The target is an ATP/GTP-binding protein from Dietzia, or possibly one domain of it: MARGIASDAAATIGIEAIDIGIVPEDIEGRVGLVGMPVWMWVENPSPETIGPMQRVVTSGPVVVTLNATMLAVGWDMGDGGHQLCAGALAPYTPYTDVAGDSPSPTCGYRYSRSSLRQPGEKFEVTATSTWQVTWTATTPAGATGGVIPMARSSSTNIKVGENQVLVLPGRPGA

The starting nanobody, numbered sequentially along the chain, is: QVQLQESGGGLVQPGGSLRLSCAASGTTLAISIFGWYRQAPGKERELVASIFNEATIVYAESVEGRFTISRDNVKNTLYLQMNSLKPEDTAMYYCRDESDFSWGQGTQVTVSS

Backbone model:
């Protein structure tokens, strides 16, 4: 009974997949290079994407408290490699031009090959946020509790060109 | 796409042991959360154990101390070691990728004398 109440409440607590921040972005004229640092972060972070969240549900004499914590974001980089970024460091660090070619201090990756042999000449990058929903319940029969594992995924693409020769797209009409 | 294939079920006497395996493709165990669920006839599917990494493991109270979840990230395979089996453990056992809501086909475990 308390477990069922907790499970239903967890399903509707509102955990959302992250909005992916990544450099280089998948937009026309943007191409990453082999060996250059990729930066990954959570765009527009909120409790729904990086936590924490709490919900209290009352059903008759049963009171259930849920606490949702985002443990990590796992990144499948599309090249067979992966990166795990600790939830405690979320939302990680957005790239800015002052960083230059520095690696991300919180969540980054480097490709060892280009994406030219992939479908669409891009790697598909999948971010999976892993959550732990702990719950406690007060019932007429006493206290109880448990843990409900949850995850959410989102995807984007990144184009990675040849290394050692930096060819940047020029501005049109310049 | 995620594909999950369970194996290792069978008929065993009370007090016996079985080891279930779940071979995964299209997903990466090292960065995802996976779980074993079971469903007995006429009952709802319930979580048996879940693992994110070796420091983050959850067991159902009814199996704690008897079952051990583990993974081999190189083989991309999830395991459930089931010891001291009881008739109450009789069920179809499923592995699940919590990141994709994917299920395997299930493997039957039957504990009877």
């Amino acid at each position: 009974m308390a477990r069922g109440i907790a499970s239903d409440a967890a399903a509707t607590i509102g955990i959302e997949a992250i909005d992916i921040g990544i450099v280089p972005e998948d937009i026309e004229g943007r191409v990453g290079l082999v060996g250059m640092p990729v930066w990954m972060w959570v765009e527009n972070p909120s409790p729904e994407t990086i936590g924490p969240m709490q919900r209290v549900v009352t059903s008759g004499p049963v009171v259930v408290t849920l606490n949702a914590t985002m443990l990590a974001v796992g990144w499948d980089m599309g090249d067979g490699g992966h990166q795990l970024c600790a939830g405690a460091l979320a939302p990680y660090t957005p790239y800015t031009d002052v960083a230059g070619d520095s690696p991300s201090p919180t969540c980054g990756y480097r490709y060892s090959r280009s994406s030219l042999r992939q479908p669409g000449e891009k790697f598909e990058v999948t971010a999976t946020s892993t959550w732990q929903v702990t719950w406690t319940a007060t019932t007429p029969a006493g206290a109880t509790g448990g843990v409900i594992p949850m995850a959410r995924s989102s995807s984007t693409n990144i184009k990675v060109g040849e290394n050692q020769v930096l060819v940047l797209p020029g501005r049109p009409g310049a | 796409q995620v594909q999950l294939q369970e194996s290792g079920g069978g008929l065993v006497q009370p007090g016996g042991s079985l080891r279930l395996s779940c071979a995964a493709s299209g997903t990466t165990l090292a960065i995802s959360i996976f779980g074993w669920y079971r469903q007995a006839p006429g009952k709802e599917r319930e979580l048996v154990a879940s693992i994110f990494n070796e420091a983050t493991i959850v067991y159902a109270e009814s199996v704690e101390g008897r079952f051990t979840i583990s993974r081999d990230n190189v083989k991309n395979t999830l395991y459930l070691q089931m010891n001291s089996l009881k008739p109450e453990d009789t069920a179809m056992y499923y592995c699940r990728d919590e990141s994709d809501f994917s299920w395997g086909q299930g493997t039957q475990v039957t504990v009877s004398s």

All structures and verdicts on binding here come from computer predictions, not from measurements.

Problem: With the starting nanobody as the template, what does methionine in place of Ile31, in CDR1, do?

Solution: Computed binding goes down sharply. Ile31 rests against the target's Gly74, Trp75, Asp76, His82 and Leu84, whereas the methionine design has no reliable bound structure. A compact, branched side chain may suit this strand surface better than a long, flexible one.

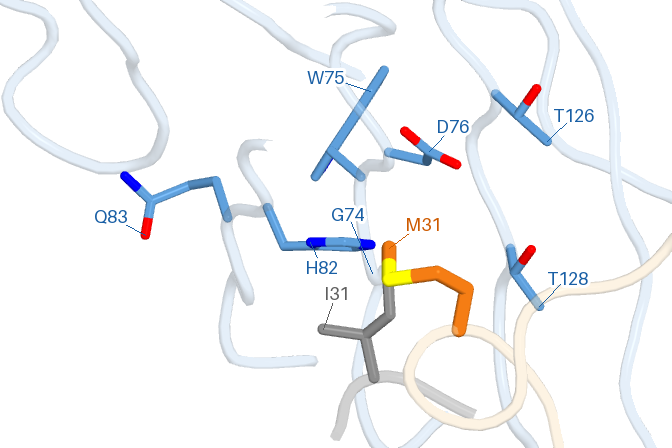
Methionine (orange) in place of Ile31 (gray), near target residues (blue) including Gly74, Trp75, Asp76 and His82. The close-ups each come from a single predicted structure, whose polar contacts are dashed; the discussion ignores those that don't recur across predictions.

Problem: What about leucine in place of Ala30, next door in the binder?

Solution: This is expected to hurt. Ala30 only grazes the target's His82 and Leu84. Leucine could in principle reach further, but no dependable complex emerges, perhaps because this edge has little spare room.

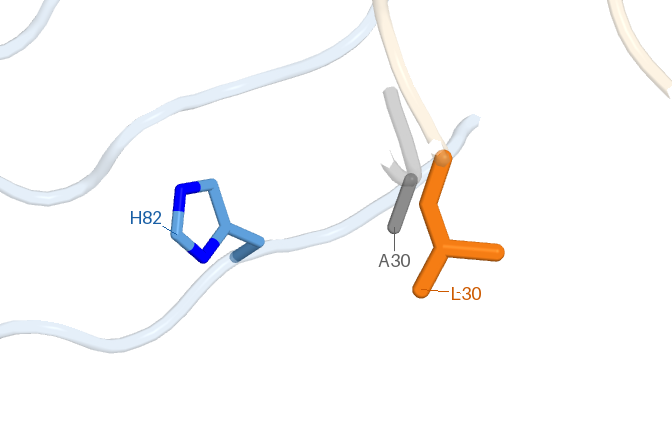
Leucine in place of Ala30, beside the target's His82.

Problem: How does the binder fare with tyrosine in place of Ser99, in CDR3?

Solution: Computed binding drops steeply. Ser99 lies against the target's Thr128 and makes a backbone hydrogen bond to its Ser153. With tyrosine the docking becomes uncertain, suggesting that a ring is too bulky where the backbone comes so close.

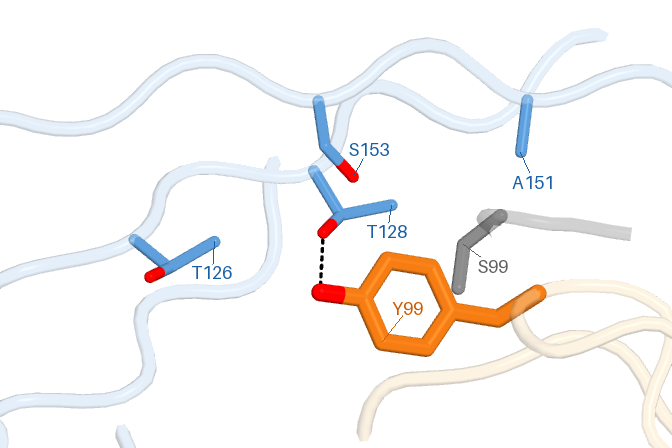
Tyrosine in place of Ser99, with the target's Thr128, Ala151 and Ser153.

Problem: What if one design combines glycine in place of Ala55, histidine in place of Val58 and alanine in place of Ser99?

Solution: Computed binding goes down. In the template's CDR2, Ala55 has no lasting contact and Val58 meets the target's Val147, while Ser99 in CDR3 sits on the target's Thr128. The new design cannot be placed with confidence, and no single substitution can be blamed.

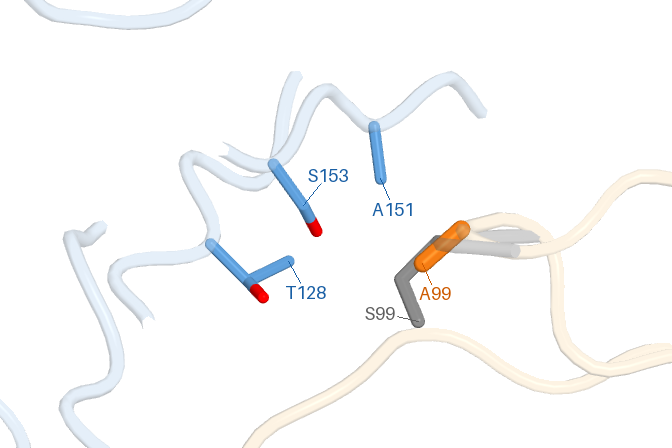
Alanine in place of Ser99, overlaid on the template's pose near the target's Thr128, Ala151 and Ser153.

Problem: What follows from methionine in place of Ser50, in CDR2?

Solution: It is expected to hurt a great deal. Ser50 just brushes the target's Pro149. Although methionine's hydrophobic chain could suit a proline ring, the design finds no convincing pose, so the gap may be too narrow.

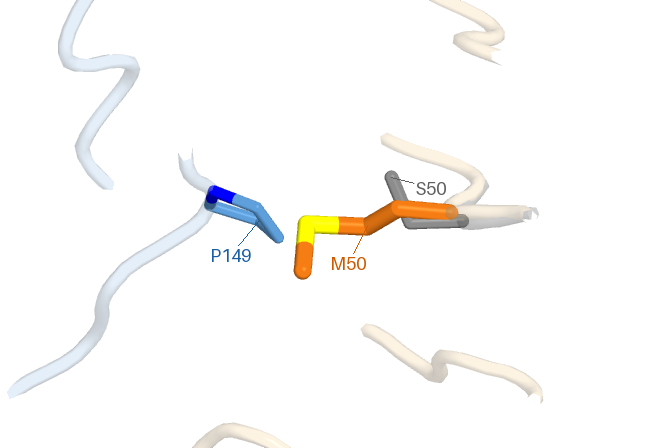
Methionine in place of Ser50, overlaid on the template's pose beside the target's Pro149.

Problem: How does the binder respond to tryptophan in place of Ile31, proline in place of Val58 and isoleucine in place of Phe101?

Solution: The trio is expected to hurt, and the complex is left uncertain. Tryptophan adds bulk where Ile31 fits along the target's Gly74 to Asp76, and proline constrains the backbone facing its Val147. Phe101, in CDR3, only skims the target's Ala151 and Arg152. The three effects cannot be separated.

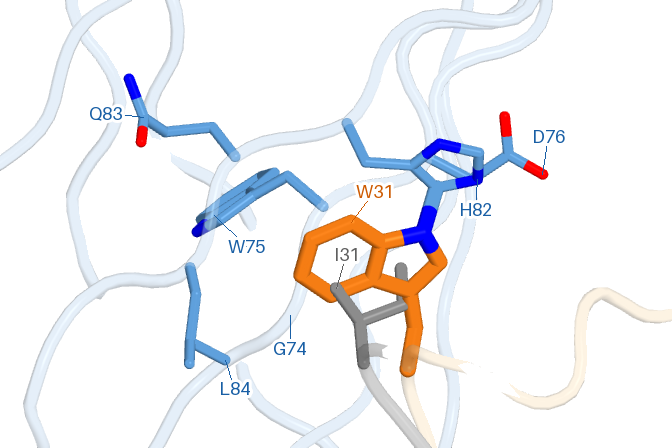
Tryptophan in place of Ile31, with the target's Gly74, Trp75, Asp76, His82 and Leu84.

Problem: What happens with methionine in place of the binder's Ser99?

Solution: Computed binding falls a long way. Serine's contacts with the target's Thr128 and Ser153 give way to an unresolved pose. Methionine is slimmer and more flexible than tyrosine, but apparently still too large.

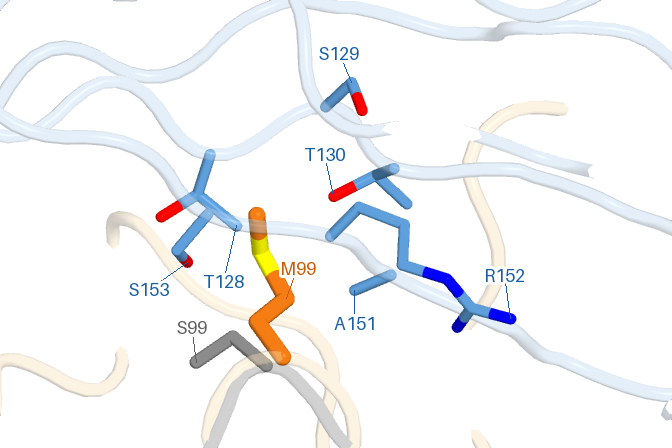
Methionine in place of Ser99, overlaid on the template's pose near the target's Thr128, Ala151 and Ser153.

Problem: And threonine in place of Ser99?

Solution: This too is expected to hurt badly. Threonine keeps the hydroxyl and adds only a methyl group, yet no trustworthy complex results. A branch so near the backbone may crowd the target's Thr128 or alter the loop's shape.

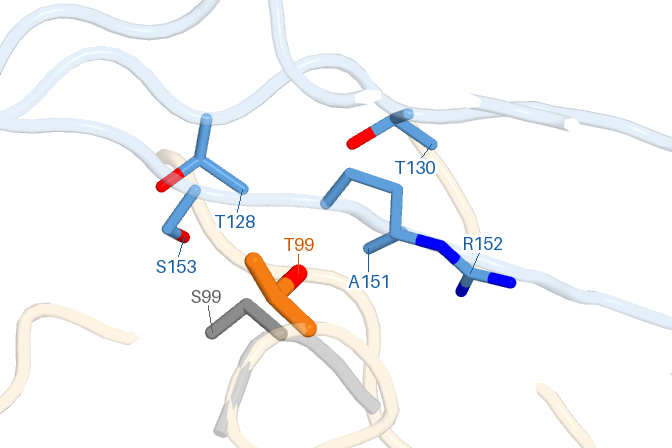
Threonine in place of Ser99, overlaid on the template's pose near the target's Thr128, Thr130 and Ser153.

Problem: Where does asparagine in place of Ser99 leave the binder?

Solution: Computed binding goes down, though less steeply. Asparagine can form hydrogen bonds, but it has no settled position by the target's Thr128 and Ser153. Polarity does not seem to make up for extra size.

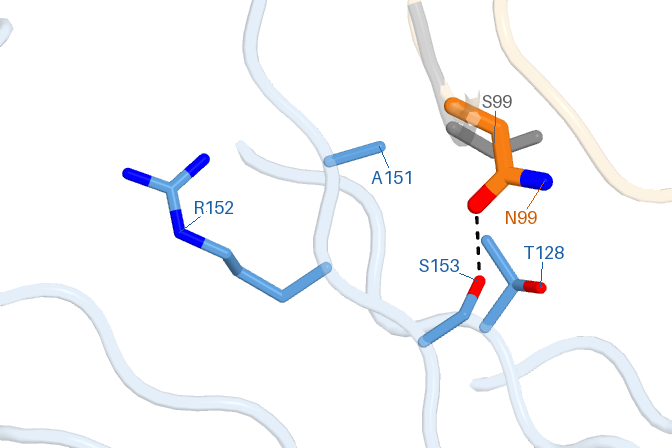
Asparagine in place of Ser99, with the target's Thr128, Ala151 and Ser153.

Problem: What does alanine in place of Ser99 do on its own?

Solution: Computed binding goes up, and this design becomes the template. Ala99 gives up the contact with the target's Thr128 and the backbone hydrogen bond to Ser153, settling against Ala151 instead. Two small nonpolar side chains can approach closely, which may explain the gain. The earlier loss with Ala99 therefore probably involved the accompanying CDR2 substitutions.

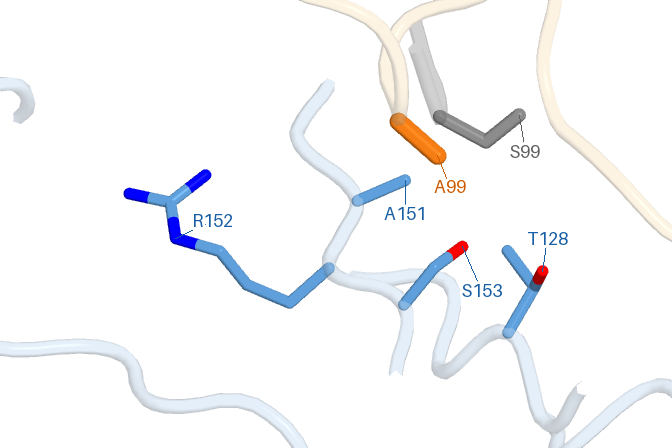
Alanine in place of Ser99, with the target's Thr128, Ala151 and Ser153.

Problem: On this template, what is the effect of phenylalanine in place of Ser50?

Solution: A large drop in computed binding follows. Ser50 now sits against the target's Pro149. Aromatic rings often stack well on proline, but this design has no dependable pose, plausibly because serine already fills the space.

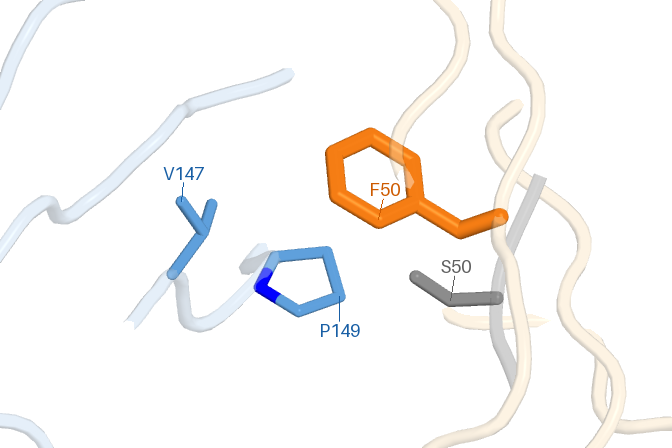
Phenylalanine in place of Ser50, near the target's Val147 and Pro149.

Problem: What about tryptophan in place of Ser50?

Solution: It is expected to hurt severely. Again, serine's fit against the target's Pro149 is exchanged for an uncertain complex. Methionine, phenylalanine and tryptophan together point to a size limit here.

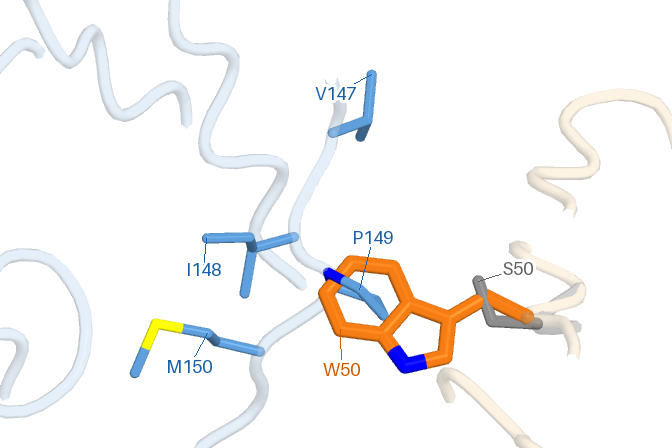
Tryptophan in place of Ser50, overlaid on the template's pose along the target's Val147 to Met150.

Problem: What comes of threonine in place of Ser32, lysine in place of Val58 and threonine in place of Asp100?

Solution: Computed binding goes down sharply, with no reliable docking. Ser32, in CDR1, lightly touches the target's Thr128 and Thr130, and Asp100, in CDR3, has no steady partner. Lysine brings a charge to the position facing the target's nonpolar Val147, a possible cost that this design cannot isolate.

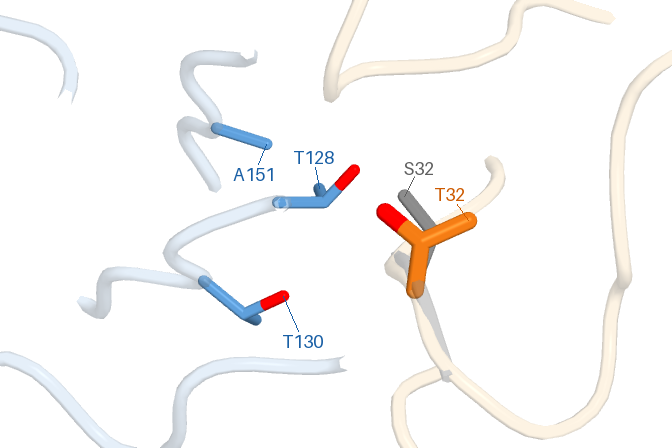
Threonine in place of Ser32, overlaid on the template's pose near the target's Thr128, Thr130 and Ala151.

Problem: What does valine in place of Ile33, in CDR1, change?

Solution: It is expected to help greatly, and the template now carries Val33 with Ala99. Ile33 touches the target's Thr130 and Pro149, while valine, one carbon smaller, keeps only Thr130.

The wider change is at the binder's Phe52, which leaves the target's Ala72 and Leu84 and gains Trp131, Gln132 and Pro149. The binder's Ile31 also loses Leu84. Trimming one side chain seems to let a neighboring ring find a better seat.

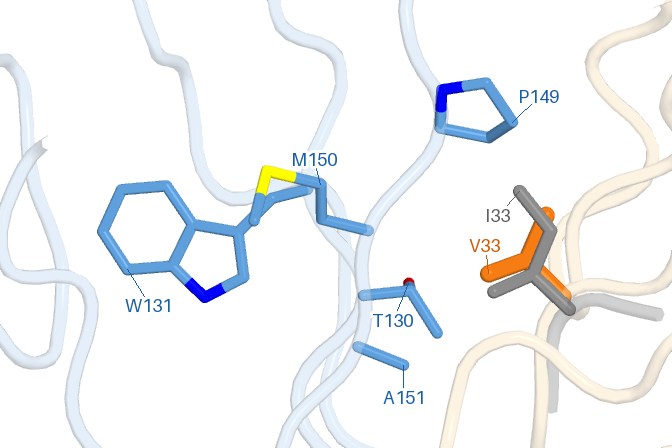
Valine in place of Ile33, with the target's Thr130, Trp131 and Pro149.

Problem: How does tyrosine in place of Phe52, in CDR2, compare?

Solution: Computed binding falls steeply. Phe52 nestles among the target's Leu71, Thr130, Trp131, Gln132 and Pro149. Tyrosine keeps only Thr130 and moves toward Ala72 and Leu84. Its hydroxyl probably lacks room or a hydrogen-bond partner in the snug site that phenylalanine occupies.

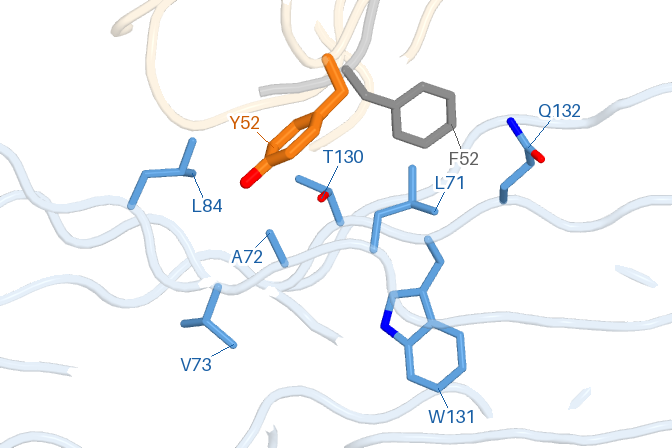
Tyrosine in place of Phe52, with the target's Leu71, Ala72, Leu84, Thr130, Trp131 and Gln132.

Problem: What happens with isoleucine in place of Leu29, threonine in place of Ser32 and proline in place of Asn53?

Solution: Computed binding holds about level, and the template stays. Binder position 29 has no steady contact either way, and Thr32 still grazes the target's Thr128 and Thr130, though no longer Ala151. In CDR2, Pro53 keeps asparagine's packing on the target's Leu84 and Thr130 but not its hydrogen bond to Thr130, which thus seems dispensable. The binder's Glu98 also loses touch with the target's Met150.

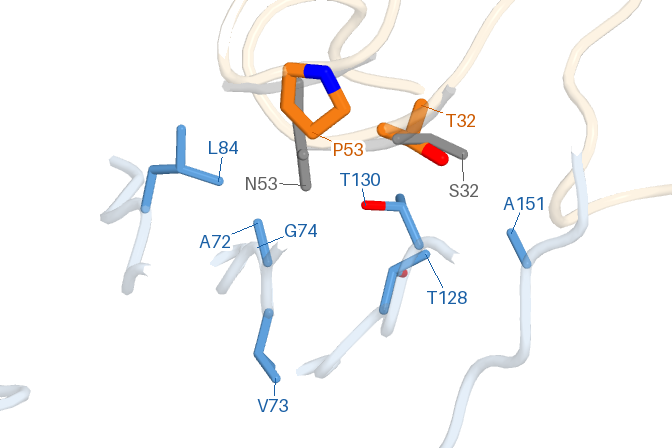
Proline in place of Asn53 and threonine in place of Ser32, near the target's Leu84, Thr128 and Thr130.

Problem: What about glycine in place of Ala30, threonine in place of Ile57 and asparagine in place of Val58?

Solution: Together they are expected to hurt a lot, and the pose is uncertain. Ala30 brushes the target's His82, Ile57 in CDR2 has no regular contact, and Val58 leans on the target's Val147. Glycine could loosen CDR1, but these contacts do not reveal the cause.

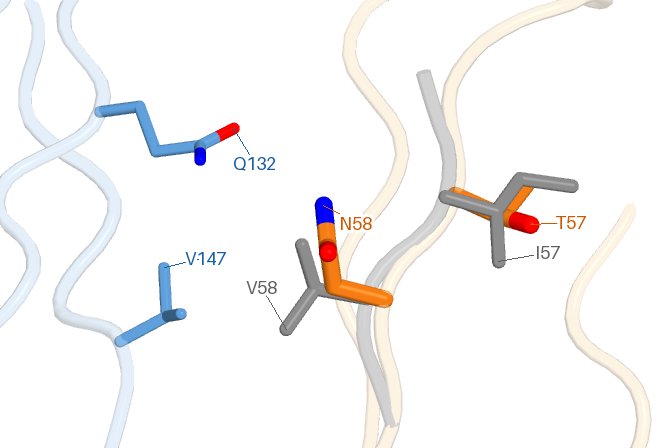
Asparagine in place of Val58 and threonine in place of Ile57, overlaid on the template's pose near the target's Gln132 and Val147.

Problem: How does a design fare with proline in place of Asn53, asparagine in place of Val58 and glutamate in place of Phe101?

Solution: Computed binding goes up, and all three are kept. Asn58 stays against the target's Val147 and adds a hydrogen bond to its Gln132, a natural pairing of amides. Pro53 again packs on the target's Leu84 and Thr130 without a hydrogen bond, and Glu101 drops phenylalanine's faint contact with Arg152.

Elsewhere, the binder's Thr56 gains the target's Leu71, while its Glu98 loses Met150. The new hydrogen bond may contribute, but Asn58 also appears in the previous design, so the credit belongs to the combination.

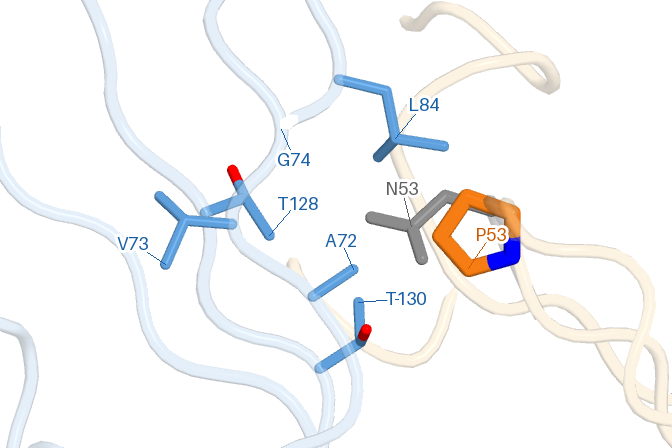
Proline in place of Asn53, with the target's Ala72, Gly74, Leu84 and Thr130.

This design, carrying Val33, Pro53, Asn58, Ala99 and Glu101, is the best overall, with a confidently modelled interface and computed binding far above the start: QVQLQESGGGLVQPGGSLRLSCAASGTTLAISVFGWYRQAPGKERELVASIFPEATINYAESVEGRFTISRDNVKNTLYLQMNSLKPEDTAMYYCRDEADESWGQGTQVTVSS

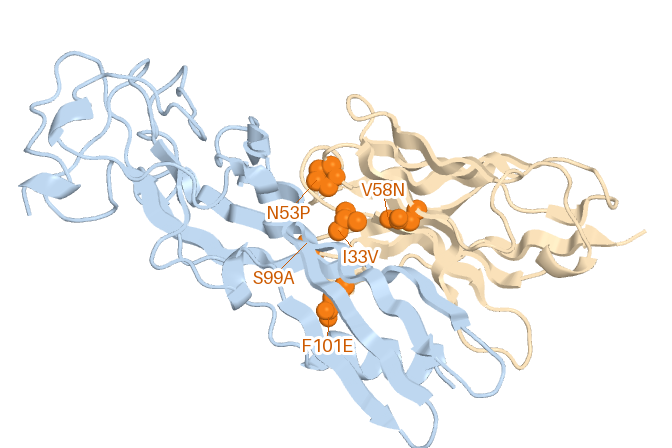
The final complex, with the target pale blue, the binder pale orange and side chains that differ from the start as orange spheres.

The predictions favor compact side chains lying close against the target's strands. At the center, they favor phenylalanine at binder position 52, among the target's Leu71, Thr130, Trp131, Gln132 and Pro149, with a small valine at 33 apparently making room. Isoleucine suits position 31, along the target's Gly74 to Asp76 and His82. Position 50, facing the target's Pro149, does best as serine, and 99 as alanine, although Ala99 is not a firm contact in the final complex.

Around this core, the binder's Thr28 meets the target's His82, Leu47 and Glu98 meet Pro149, and Glu54 and Thr56 meet Leu71. Proline at binder position 53 and asparagine at 58, which hydrogen-bonds to the target's Gln132, are favored as a set with Glu101. The predictions argue against leucine at 30, methionine at 31, bulk at 50, a ring hydroxyl at 52 and anything larger than serine at 99.